Target, a YdgH/BhsA/McbA-like domain-containing protein from Dickeya (possibly one domain of it): MNMKTVFTAIALSTLSVGAFAATEIQYPQGQEIGSISASANTLDSLQAQLASKADAAGAKSFQITSVQGDDTLHGNAVLYK
Starting binder, a 77-residue minibinder: DEEEAKIRTFYTIVKHLIIRNPGKRNKRIVRDVKRFIKKMKDKKLLREFLTKLIALAKEVKNTELEKEIKKILKELQ

Modelled complex:
Amino acid sequence: MNMKTVFTAIALSTLSVGAFAATEIQYPQGQEIGSISASANTLDSLQAQLASKADAAGAKSFQITSVQGDDTLHGNAVLYK
Amino acid sequence: DEEEAKIRTFYTIVKHLIIRNPGKRNKRIVRDVKRFIKKMKDKKLLREFLTKLIALAKEVKNTELEKEIKKILKELQ
Repeated sequence: MNMKTVFTAIALSTLSVGAFAATEIQYPQGQEIGSISASANTLDSLQAQLASKADAAGAKSFQITSVQGDDTLHGNAVLYK
Repeated sequence: DEEEAKIRTFYTIVKHLIIRNPGKRNKRIVRDVKRFIKKMKDKKLLREFLTKLIALAKEVKNTELEKEIKKILKELQ
């Protein structure tokens, strides 16, 4: 895909360092490699778990597709390479 | 910017929760928002974040949440 080189340069210009978890995105970007879900009791814990699972799966980015639940929150995200 | 990315992700999560369950979990959202903003440093970004939440709460007609988030915004200033 002739757009891959341009996207790679843009991603490097954002200076995403290896110490950070996979980056959350609003729109599909790159190759979809799977999906994840996480459960947590707080919103920031859910954020951390989704990012951690995306990172563990080797994803460069993830798109959060839903958040639901009452006492226990459930989140779903699509992973991209 | 790392802080901007954290604020954007947190907003996305809160937005999904607000839209899916309008009028519920106001206390949960207020508590979690207050906790989150204490961890952040960039007050300009936080004001923008809170303004977006207020607009969302108004759009879904969650008057109590709208009132509580406005209160948080005033205290931030």

The target surface in question draws on three kinds of structure. Its helices supply Leu43, Asp44, Leu46, Gln47 and Leu50. Its strands supply Phe62, Ile64, Thr65, Ser66, Val67 and Leu73. Its loops add Ala19, Ala22, Thr23, Glu24, Ile25, Gln26, Asn41, Thr42, Gly69, Asp70 and Asp71. The site is therefore mixed: greasy patches lie among polar groups, with negative charges at Glu24, Asp44, Asp70 and Asp71.

Every structure and every verdict on binding below is computed by structure prediction; none is measured. In each round, one or more edits are made to the best design so far, called the parent. An edited design becomes the new parent only if it is predicted to bind better.

Round 1: Asp32 and Lys39

Problem: The parent is the starting binder. The edits are glutamate in place of Asp32 and asparagine in place of Lys39, both in the binder's second helix. If we swap in this double variant, does the binder hold onto the target any differently?

Solution: Not really; the predicted binding is about the same, and the parent stays. Neither the parent nor the variant settles into a pose that can be trusted, so there are no reliable contacts to compare. The first edit keeps a negative charge and the second removes a positive one, but without a dependable pose the result says little about either position.

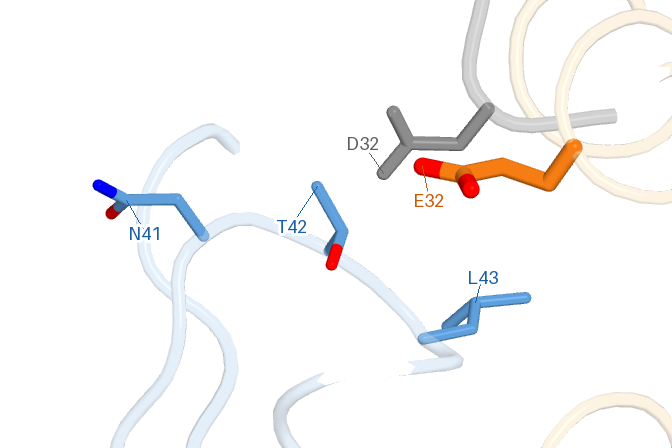
Glutamate in place of Asp32, with the old side chain in gray, the new one in orange, and the target's Asn41, Thr42 and Leu43 in blue. Here and below, any dashes link polar atoms that lie close in one sampled model; some don't hold up in repeat predictions, and the text doesn't count them.

Round 2: Asp1

Problem: The parent is still the starting binder. The edit is serine in place of Asp1, in the loose stretch at the front of the chain. How would you characterise its impact on the bound state?

Solution: The bound state is predicted to be essentially unaltered, and the parent stays. Serine removes a negative charge, but the pose is uncertain both before and after. The contacts cannot show whether this residue matters.

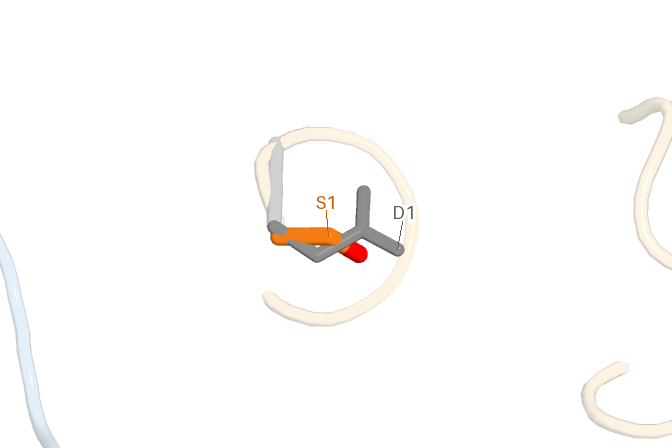
Serine in place of Asp1, with no target residue close enough to be drawn.

Round 3: Arg28 and Leu45

Problem: The edits are lysine in place of Arg28, in the second helix, and alanine in place of Leu45, in the third. Indicate whether the pair raises, lowers or preserves binding to the target.

Solution: It raises predicted binding, and the double variant becomes the parent. The model now gives a pose clear enough to read. In it, the binder's Lys28 hydrogen-bonds to the backbone of the target's Asn41 and rests against the target's Leu73. Ala45 has no lasting contact with the target. Lysine keeps the positive charge of arginine, and its long side chain plausibly suits both contacts. Still, the edits arrive together and the earlier pose is unreliable, so the gain cannot be assigned to either one.

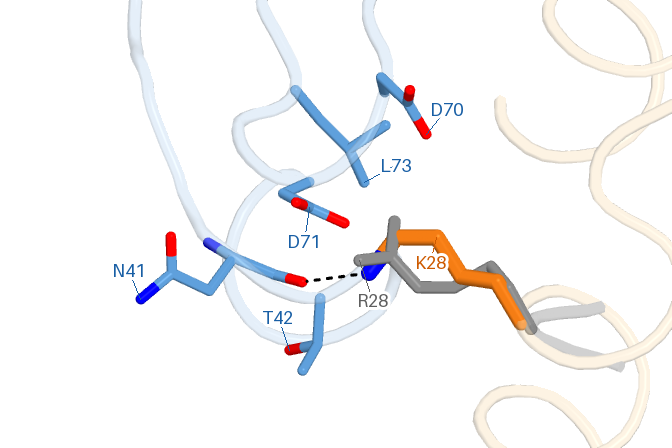
Lysine in place of Arg28, beside the target's Asn41, Thr42, Asp70, Asp71 and Leu73.

Round 4: Asp1 again

Problem: The edit from round 2, serine in place of Asp1, returns, this time on a parent carrying Lys28 and Ala45. Tell me whether the variant gains or loses affinity for the target.

Solution: It gains affinity, according to the prediction, and Ser1 joins the parent. Neither the old aspartate nor the new serine keeps a steady contact with the target, so the contacts do not explain the improvement. The same edit made no clear difference in round 2. An edit's predicted effect can depend on the design that receives it.

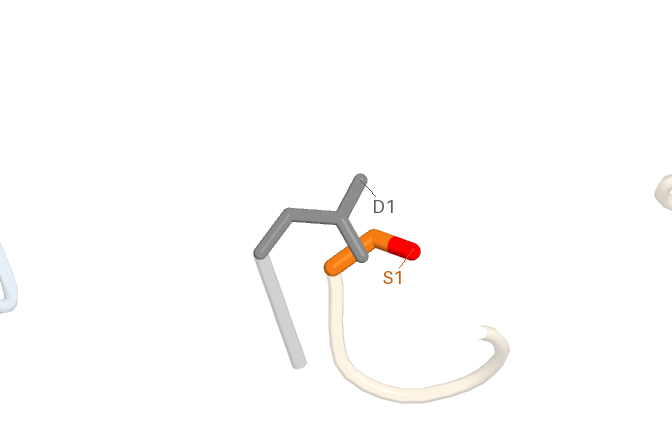
Serine in place of Asp1 on the newer parent, with no target residue close enough to be drawn.

Round 5: Phe10, Leu17 and Arg20

Problem: Three edits fall along the first helix: tyrosine in place of Phe10, isoleucine in place of Leu17, and methionine in place of Arg20. Tell me if this combination compromises binding.

Solution: Yes, predicted binding is badly compromised, and the parent stays. In the parent, Phe10 lies against the target's Leu43 and Asp44, while Leu17 nestles among Leu43, Val67, Gln68 and Leu73. Arg20 only grazes Ser66, Val67 and Gln68. The variant has no dependable pose, so none of these contacts can be traced into it. Tyrosine brings a polar hydroxyl to a partly greasy spot, which may hurt, but the three edits are not separated here.

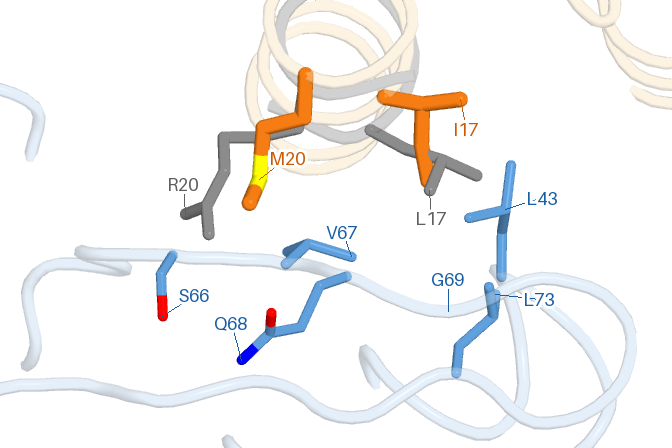
Isoleucine in place of Leu17 and methionine in place of Arg20, near the target's Leu43, Ser66, Val67, Gln68, Gly69 and Leu73.

Round 6: Lys6

Problem: The edit is alanine in place of Lys6, near the start of the first helix. Can you tell me, please, whether binding to the target gets worse or better?

Solution: Better, most likely, by the model's estimate, and Ala6 joins the parent. This is a single edit, so the predicted gain belongs to it. Its own contacts do not make the reason obvious: the backbone of Lys6 hydrogen-bonds to the target's Gln47, whereas Ala6 merely brushes that residue.

Changes elsewhere are mixed. Arg8 now lies against the target's Glu24, Thr12 hydrogen-bonds to Glu24, and Thr9 moves its packing from Glu24 to Phe62. In exchange, His16 loses Ser66 and Arg35 loses Thr42. The benefit may come from this rearrangement, but the contacts do not settle it.

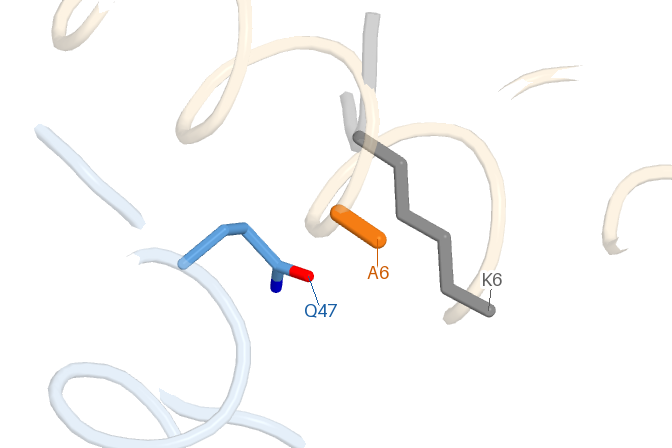
Alanine in place of Lys6, beside the target's Gln47.

Round 7: Val14, Arg25 and Lys52

Problem: The edits are alanine in place of Val14 in the first helix, histidine in place of Arg25 in the second, and asparagine in place of Lys52 in the third. If we swap in this triple variant, does the binder hold onto the target any differently?

Solution: Yes, it is predicted to hold on better, and all three edits enter the parent. The largest local change is at position 25. Arg25 forms a salt bridge with the target's Asp70, hydrogen-bonds to that residue's backbone, and also touches Leu73. His25 keeps only the packing against Asp70. Meanwhile, the binder's neighbouring Lys24 gains a salt bridge with Asp70, which may make up for the lost charge pairing.

Position 14 grazes the target's Leu43 before and after, and position 52 has no steady contact in either design. Elsewhere, Ile13 gains Leu43 and His16 regains Ser66, while Arg8 loses its packing on Glu24 and Phe10 loses Gln47. No single edit can claim the improvement.

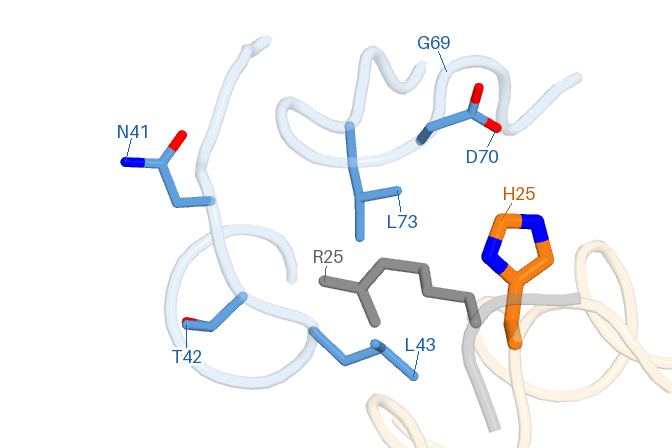
Histidine in place of Arg25, near the target's Asn41, Thr42, Leu43, Gly69, Asp70 and Leu73.

Round 8: Arg8, Lys41 and Leu76

Problem: The edits are glutamine in place of Arg8 in the first helix, serine in place of Lys41 in a loop, and valine in place of Leu76 in the tail. How would you characterise their impact on the bound state?

Solution: The bound state is predicted to be about as stable as before, so the parent stays. Arg8 hydrogen-bonds to the backbone of the target's Glu24. Gln8 also hydrogen-bonds to Glu24 and packs against it. A polar side chain that still reaches Glu24 may be enough here. Positions 41 and 76 have no lasting target contact in either design.

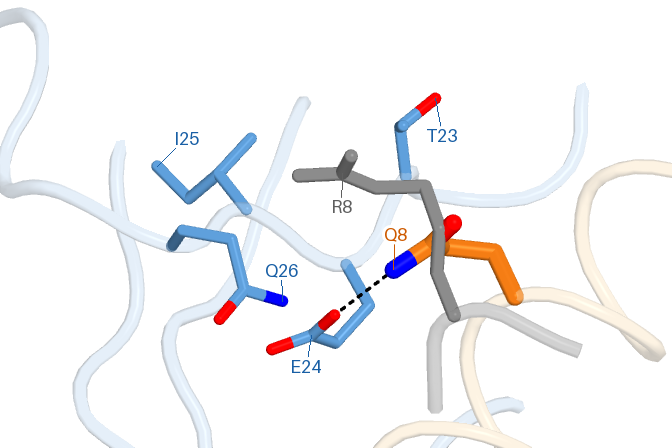
Glutamine in place of Arg8, beside the target's Thr23, Glu24, Ile25 and Gln26.

Round 9: Phe10 to proline

Problem: The edit is proline in place of Phe10, within the first helix. Indicate whether it raises, lowers or preserves binding to the target.

Solution: It lowers predicted binding severely, and the parent stays. Phe10 rests on the target's Leu43 and Asp44; with Pro10, no trustworthy pose remains. Proline tends to break helices and also lacks the aromatic ring, so either loss could contribute. Because this edit stands alone, the predicted damage can be assigned to it.

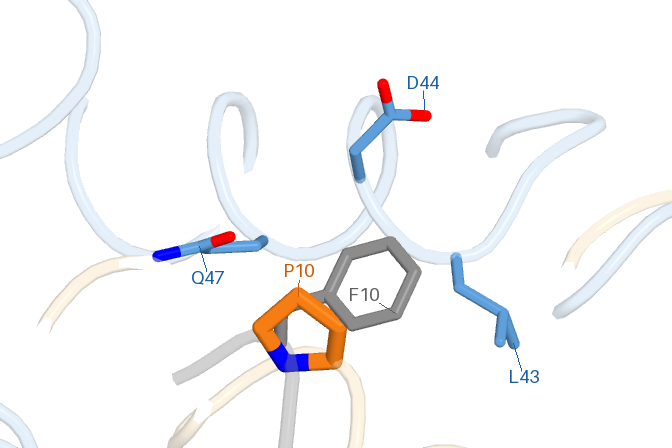
Proline in place of Phe10, near the target's Leu43, Asp44 and Gln47.

Round 10: Thr9

Problem: The edit is aspartate in place of Thr9, one position earlier in the same helix. Tell me whether the variant gains or loses affinity for the target.

Solution: It loses affinity, and by a wide margin in the prediction, so the parent stays. Thr9 packs against the target's Gln47 and Phe62. Asp9 keeps both and adds Ile64, yet the whole pose shifts. Arg8 loses its hydrogen bond to the backbone of Glu24, and Thr12 loses one to Gln26, while Ile13 picks up packing on Ile64. A likely reason is that aspartate puts a negative charge beside the greasy Phe62 and Ile64. More contacts at one position do not guarantee a better predicted complex.

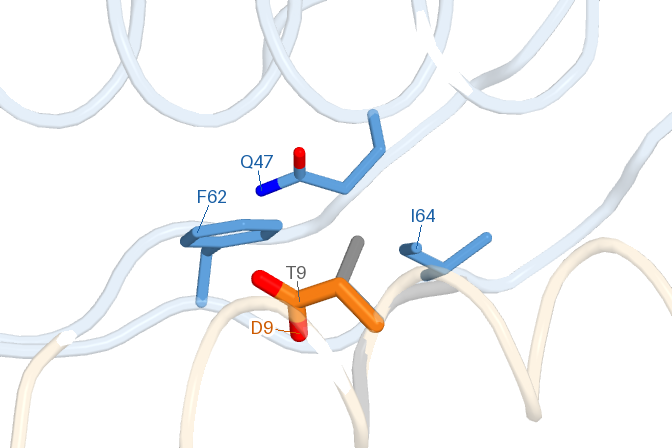
Aspartate in place of Thr9, with the target's Gln47, Phe62 and Ile64.

Round 11: Arg8, Ile29 and Arg31

Problem: The edits are proline in place of Arg8 in the first helix, with lysine in place of Ile29 and histidine in place of Arg31 in the second. Tell me if this combination compromises binding.

Solution: Yes, predicted binding is heavily compromised, and the parent stays. The variant has no reliable pose. In the parent, Arg8 hydrogen-bonds to the backbone of the target's Glu24, Ile29 just grazes Leu43, and Arg31 makes no steady contact. Round 8 shows that position 8 can tolerate losing arginine, so proline's disruption of the helix is a reasonable suspect. The other two edits were not tested apart from it, so the blame remains shared.

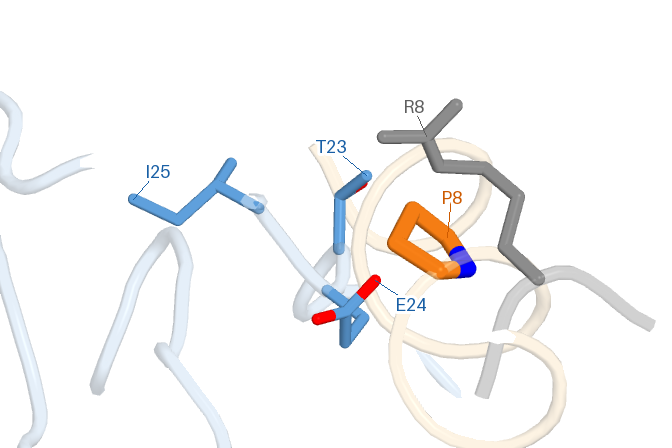
Proline in place of Arg8, near the target's Thr23, Glu24 and Ile25.

Round 12: His25, Ile29 and Asp32

Problem: The edits are asparagine in place of His25, tyrosine in place of Ile29, and isoleucine in place of Asp32, all in the second helix. Can you tell me, please, whether binding to the target gets worse or better?

Solution: Worse, most likely, and much worse by the prediction; the parent stays. Asp32 hydrogen-bonds to the backbone of the target's Leu43 and lies against Thr42 and Leu43, although its negative charge sits close to that of Asp44. His25 packs on Asp70, and Ile29 skims Leu43. No dependable pose survives the edits. Isoleucine's side chain cannot replace aspartate's hydrogen bond, which may matter, but the three changes cannot be untangled.

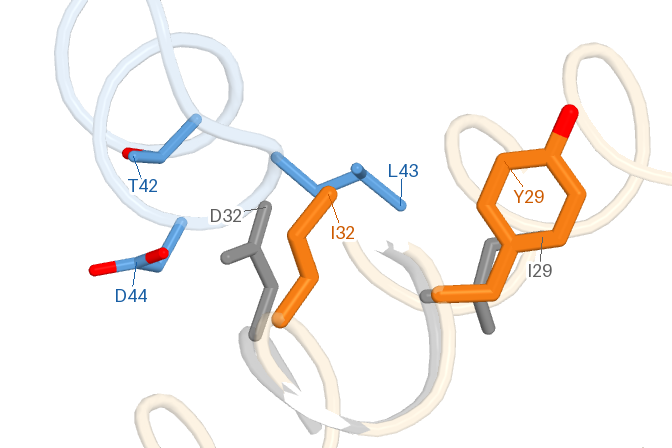
Isoleucine in place of Asp32 and tyrosine in place of Ile29, near the target's Thr42, Leu43 and Asp44.

Round 13: Arg8 to asparagine

Problem: The edit is asparagine in place of Arg8, in the first helix. If we swap it in, does the binder hold onto the target any differently?

Solution: Not really; predicted binding is about the same, and the parent stays. Arg8 hydrogen-bonds to the backbone of the target's Glu24, and so does Asn8. Asparagine is shorter and uncharged, so the polar contact appears to matter more here than a positive charge.

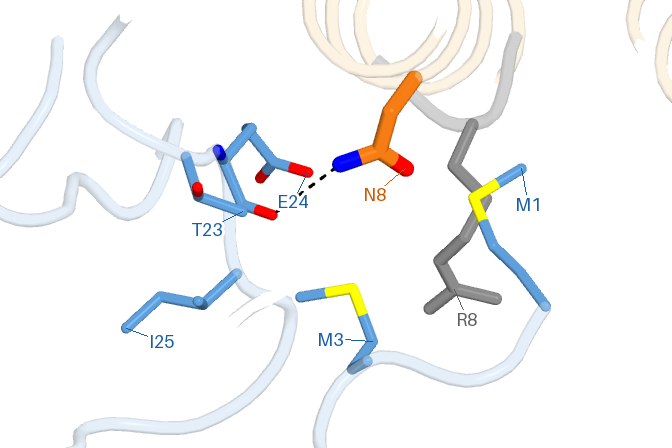
Asparagine in place of Arg8, with the target's Met1, Met3, Thr23, Glu24 and Ile25.

Round 14: Glu2, His16 and Arg20

Problem: Three edits share the first helix: alanine in place of Glu2, isoleucine in place of His16, and lysine in place of Arg20. How would you characterise their impact on the bound state?

Solution: The bound state is predicted to be little altered, and the parent stays. His16 hydrogen-bonds to the backbone of the target's Ile64 and packs on Ile64, Ser66 and Val67. Ile16 gives up the hydrogen bond and Ser66 but stays against Ile64 and Val67. Its greasy side chain suits those two residues, which may offset the loss.

Glu2 and Arg20 only graze Ala19 and Val67, and their replacements make no steady contact. Elsewhere, Arg8 gains packing on Glu24 and His25 loses Asp70.

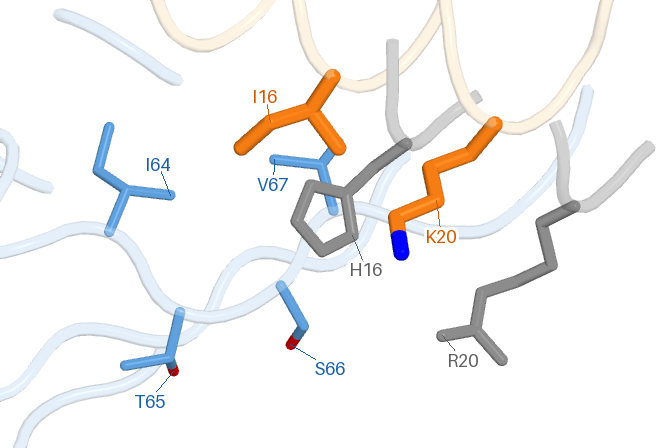
Isoleucine in place of His16 and lysine in place of Arg20, near the target's Ile64, Thr65, Ser66 and Val67.

Round 15: Phe10, Ile13 and Lys39

Problem: The edits are histidine in place of Phe10 and valine in place of Ile13 in the first helix, plus arginine in place of Lys39 in the second. Indicate whether the combination raises, lowers or preserves binding to the target.

Solution: It lowers predicted binding by a large amount, and the parent stays. On paper, His10 looks well connected: it keeps the target's Leu43 and Asp44, adds packing on Gln47, and hydrogen-bonds to Gln47 through both its side chain and its backbone. Val13 keeps Leu43, Gln47 and Val67 but loses Leu46. Arg39 preserves the salt bridge with Asp44.

Further away, the binder loses Arg8's hydrogen bond to the backbone of Glu24, Leu17's packing on Leu43, and Lys24's salt bridge with Asp70. New contacts from Thr9 to Glu24, Leu17 to Gln68, and Lys28 to Leu73 do not rescue the prediction. Histidine is more polar than phenylalanine and may suit the greasy part of this site less well, but its effect is not isolated.

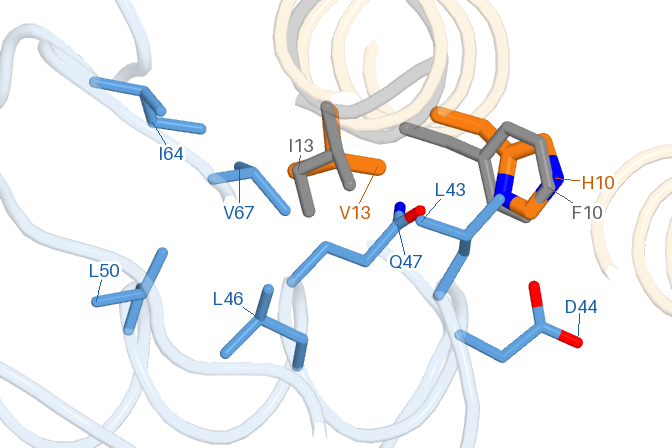
Valine in place of Ile13 and histidine in place of Phe10, near the target's Leu43, Asp44, Leu46, Gln47, Leu50, Ile64 and Val67.

Round 16: Glu4 and Arg8

Problem: The edits are leucine in place of Glu4 and asparagine in place of Arg8, both in the first helix. Tell me whether the double variant gains or loses affinity for the target.

Solution: Neither; predicted affinity is about unchanged, and the parent stays. Position 4 has no steady target contact with either residue. Asn8 again keeps the hydrogen bond to the backbone of the target's Glu24, consistent with round 13. Lys28 gains packing on Leu73 while His25 loses Asp70, with no clear net effect.

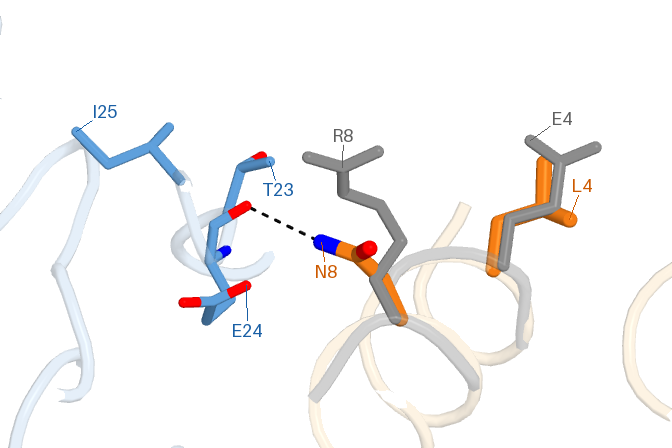
Asparagine in place of Arg8 and leucine in place of Glu4, near the target's Thr23, Glu24 and Ile25.

Round 17: Thr12 and Arg35

Problem: The edits are isoleucine in place of Thr12 in the first helix and methionine in place of Arg35 in the second. Tell me if they compromise binding.

Solution: No, predicted binding is about intact, though no better, so the parent stays. Thr12 hydrogen-bonds to the target's Glu24 and Gln26 and packs on Glu24 and Ile64. Ile12 loses the hydrogen bonds but packs on Gln26 and Ile64. Arg35 rests on Thr42 and forms a salt bridge with Asp44; Met35 keeps neither.

Elsewhere, Ile13 gains Ile64, Lys28 gains Leu73, and Asp32 no longer sits close to the like charge of Asp44. These greasy contacts and the eased repulsion may balance the polar losses.

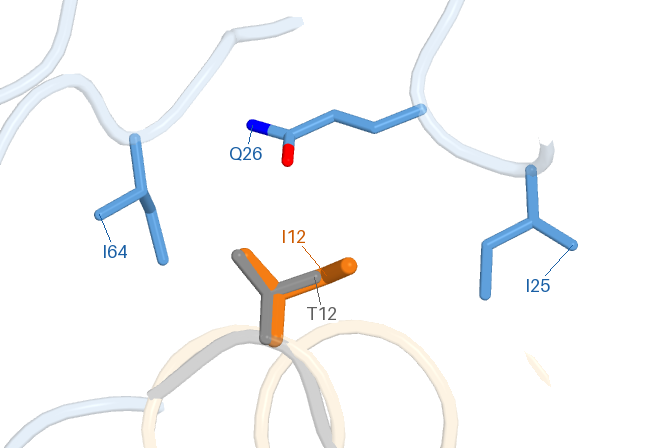
Isoleucine in place of Thr12, beside the target's Ile25, Gln26 and Ile64.

Round 18: Glu4

Problem: The edit is leucine in place of Glu4, now on its own. Can you tell me, please, whether binding to the target gets worse or better?

Solution: Most likely neither; the prediction is about level, and the parent stays. Glu4 and Leu4 both lack a steady contact with the target, which fits the flat result. Elsewhere, the binder's Tyr11 gains packing on the target's Ile10, while His25 loses Asp70.

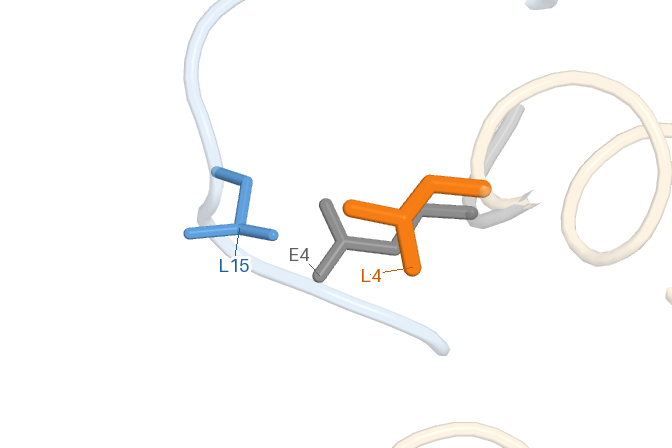
Leucine in place of Glu4, with the target's Leu15.

Round 19: Glu2

Problem: The edit is alanine in place of Glu2, at the start of the first helix. If we swap it in, does the binder hold onto the target any differently?

Solution: Not really; predicted binding is about the same, and the parent stays. Glu2 only skims the target's Ala19, and Ala2 makes no lasting contact. There is little interaction here to lose.

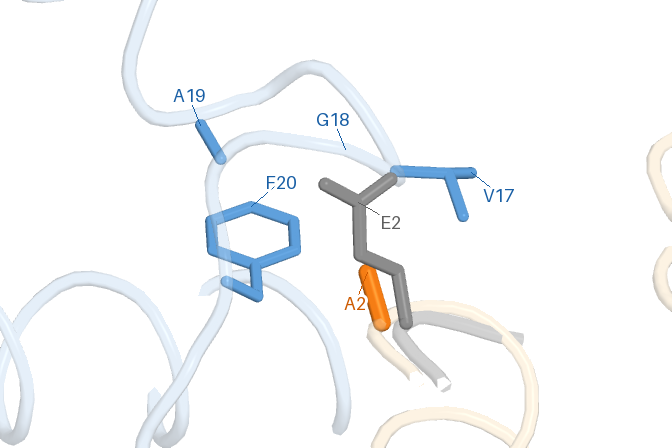
Alanine in place of Glu2, near the target's Val17, Gly18, Ala19 and Phe20.

The final design

The best design overall is the parent set in round 7. It differs from the starting binder by Ser1, Ala6, Ala14, His25, Lys28, Ala45 and Asn52. It is predicted to bind far better than the start, with a confident modelled interface.

Final binder: SEEEAAIRTFYTIAKHLIIRNPGKHNKKIVRDVKRFIKKMKDKKALREFLTNLIALAKEVKNTELEKEIKKILKELQ

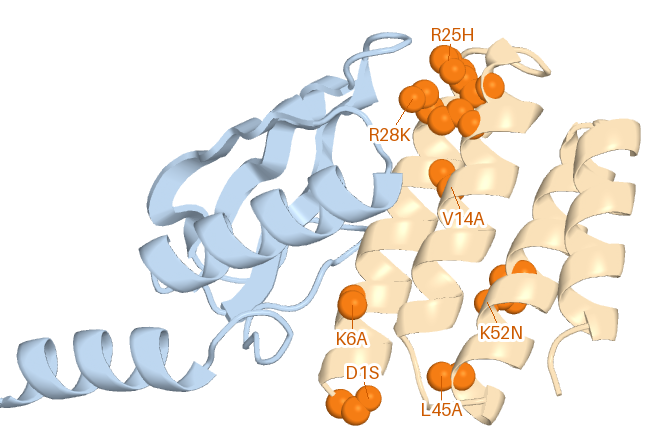
The whole final complex, with the target in pale blue, the binder in pale orange, and the side chains that differ from the start as orange spheres.

What this target wants from a binder

The predictions favor a first helix with a greasy face and polar support. Phe10, against Leu43 and Asp44, is the position to protect: proline alone is predicted to be very damaging, and tyrosine and histidine both appear in failing combinations. Ile13 and Leu17 extend the greasy contact toward Leu43, Val67 and Leu73, though their own edits were never isolated. Position 9 favors small, uncharged threonine over aspartate.

Around that core there is more freedom. Position 8 works with arginine, glutamine or asparagine, each able to hydrogen-bond at Glu24, but proline is best avoided. Positions 12 and 16 appear to accept isoleucine in place of a polar residue, at least in the combinations tried. Alanine is favored at position 6, for reasons the contacts leave open.

The second helix supplies charge and hydrogen bonds. Lys24 pairs with Asp70, Lys39 with Asp44, and Lys28 reaches the backbone of Asn41. Asp32 is worth keeping for its hydrogen bond to the backbone of Leu43, although the evidence comes from a combined edit. Arg35 also pairs with Asp44 but seems replaceable. Positions 2 and 4 have little predicted influence, while serine at position 1 helps for no visible reason.

Above all, the predictions favor keeping the first helix intact, keeping negative charge away from Phe62 and Ile64, and judging the whole pose rather than the number of contacts at a single residue.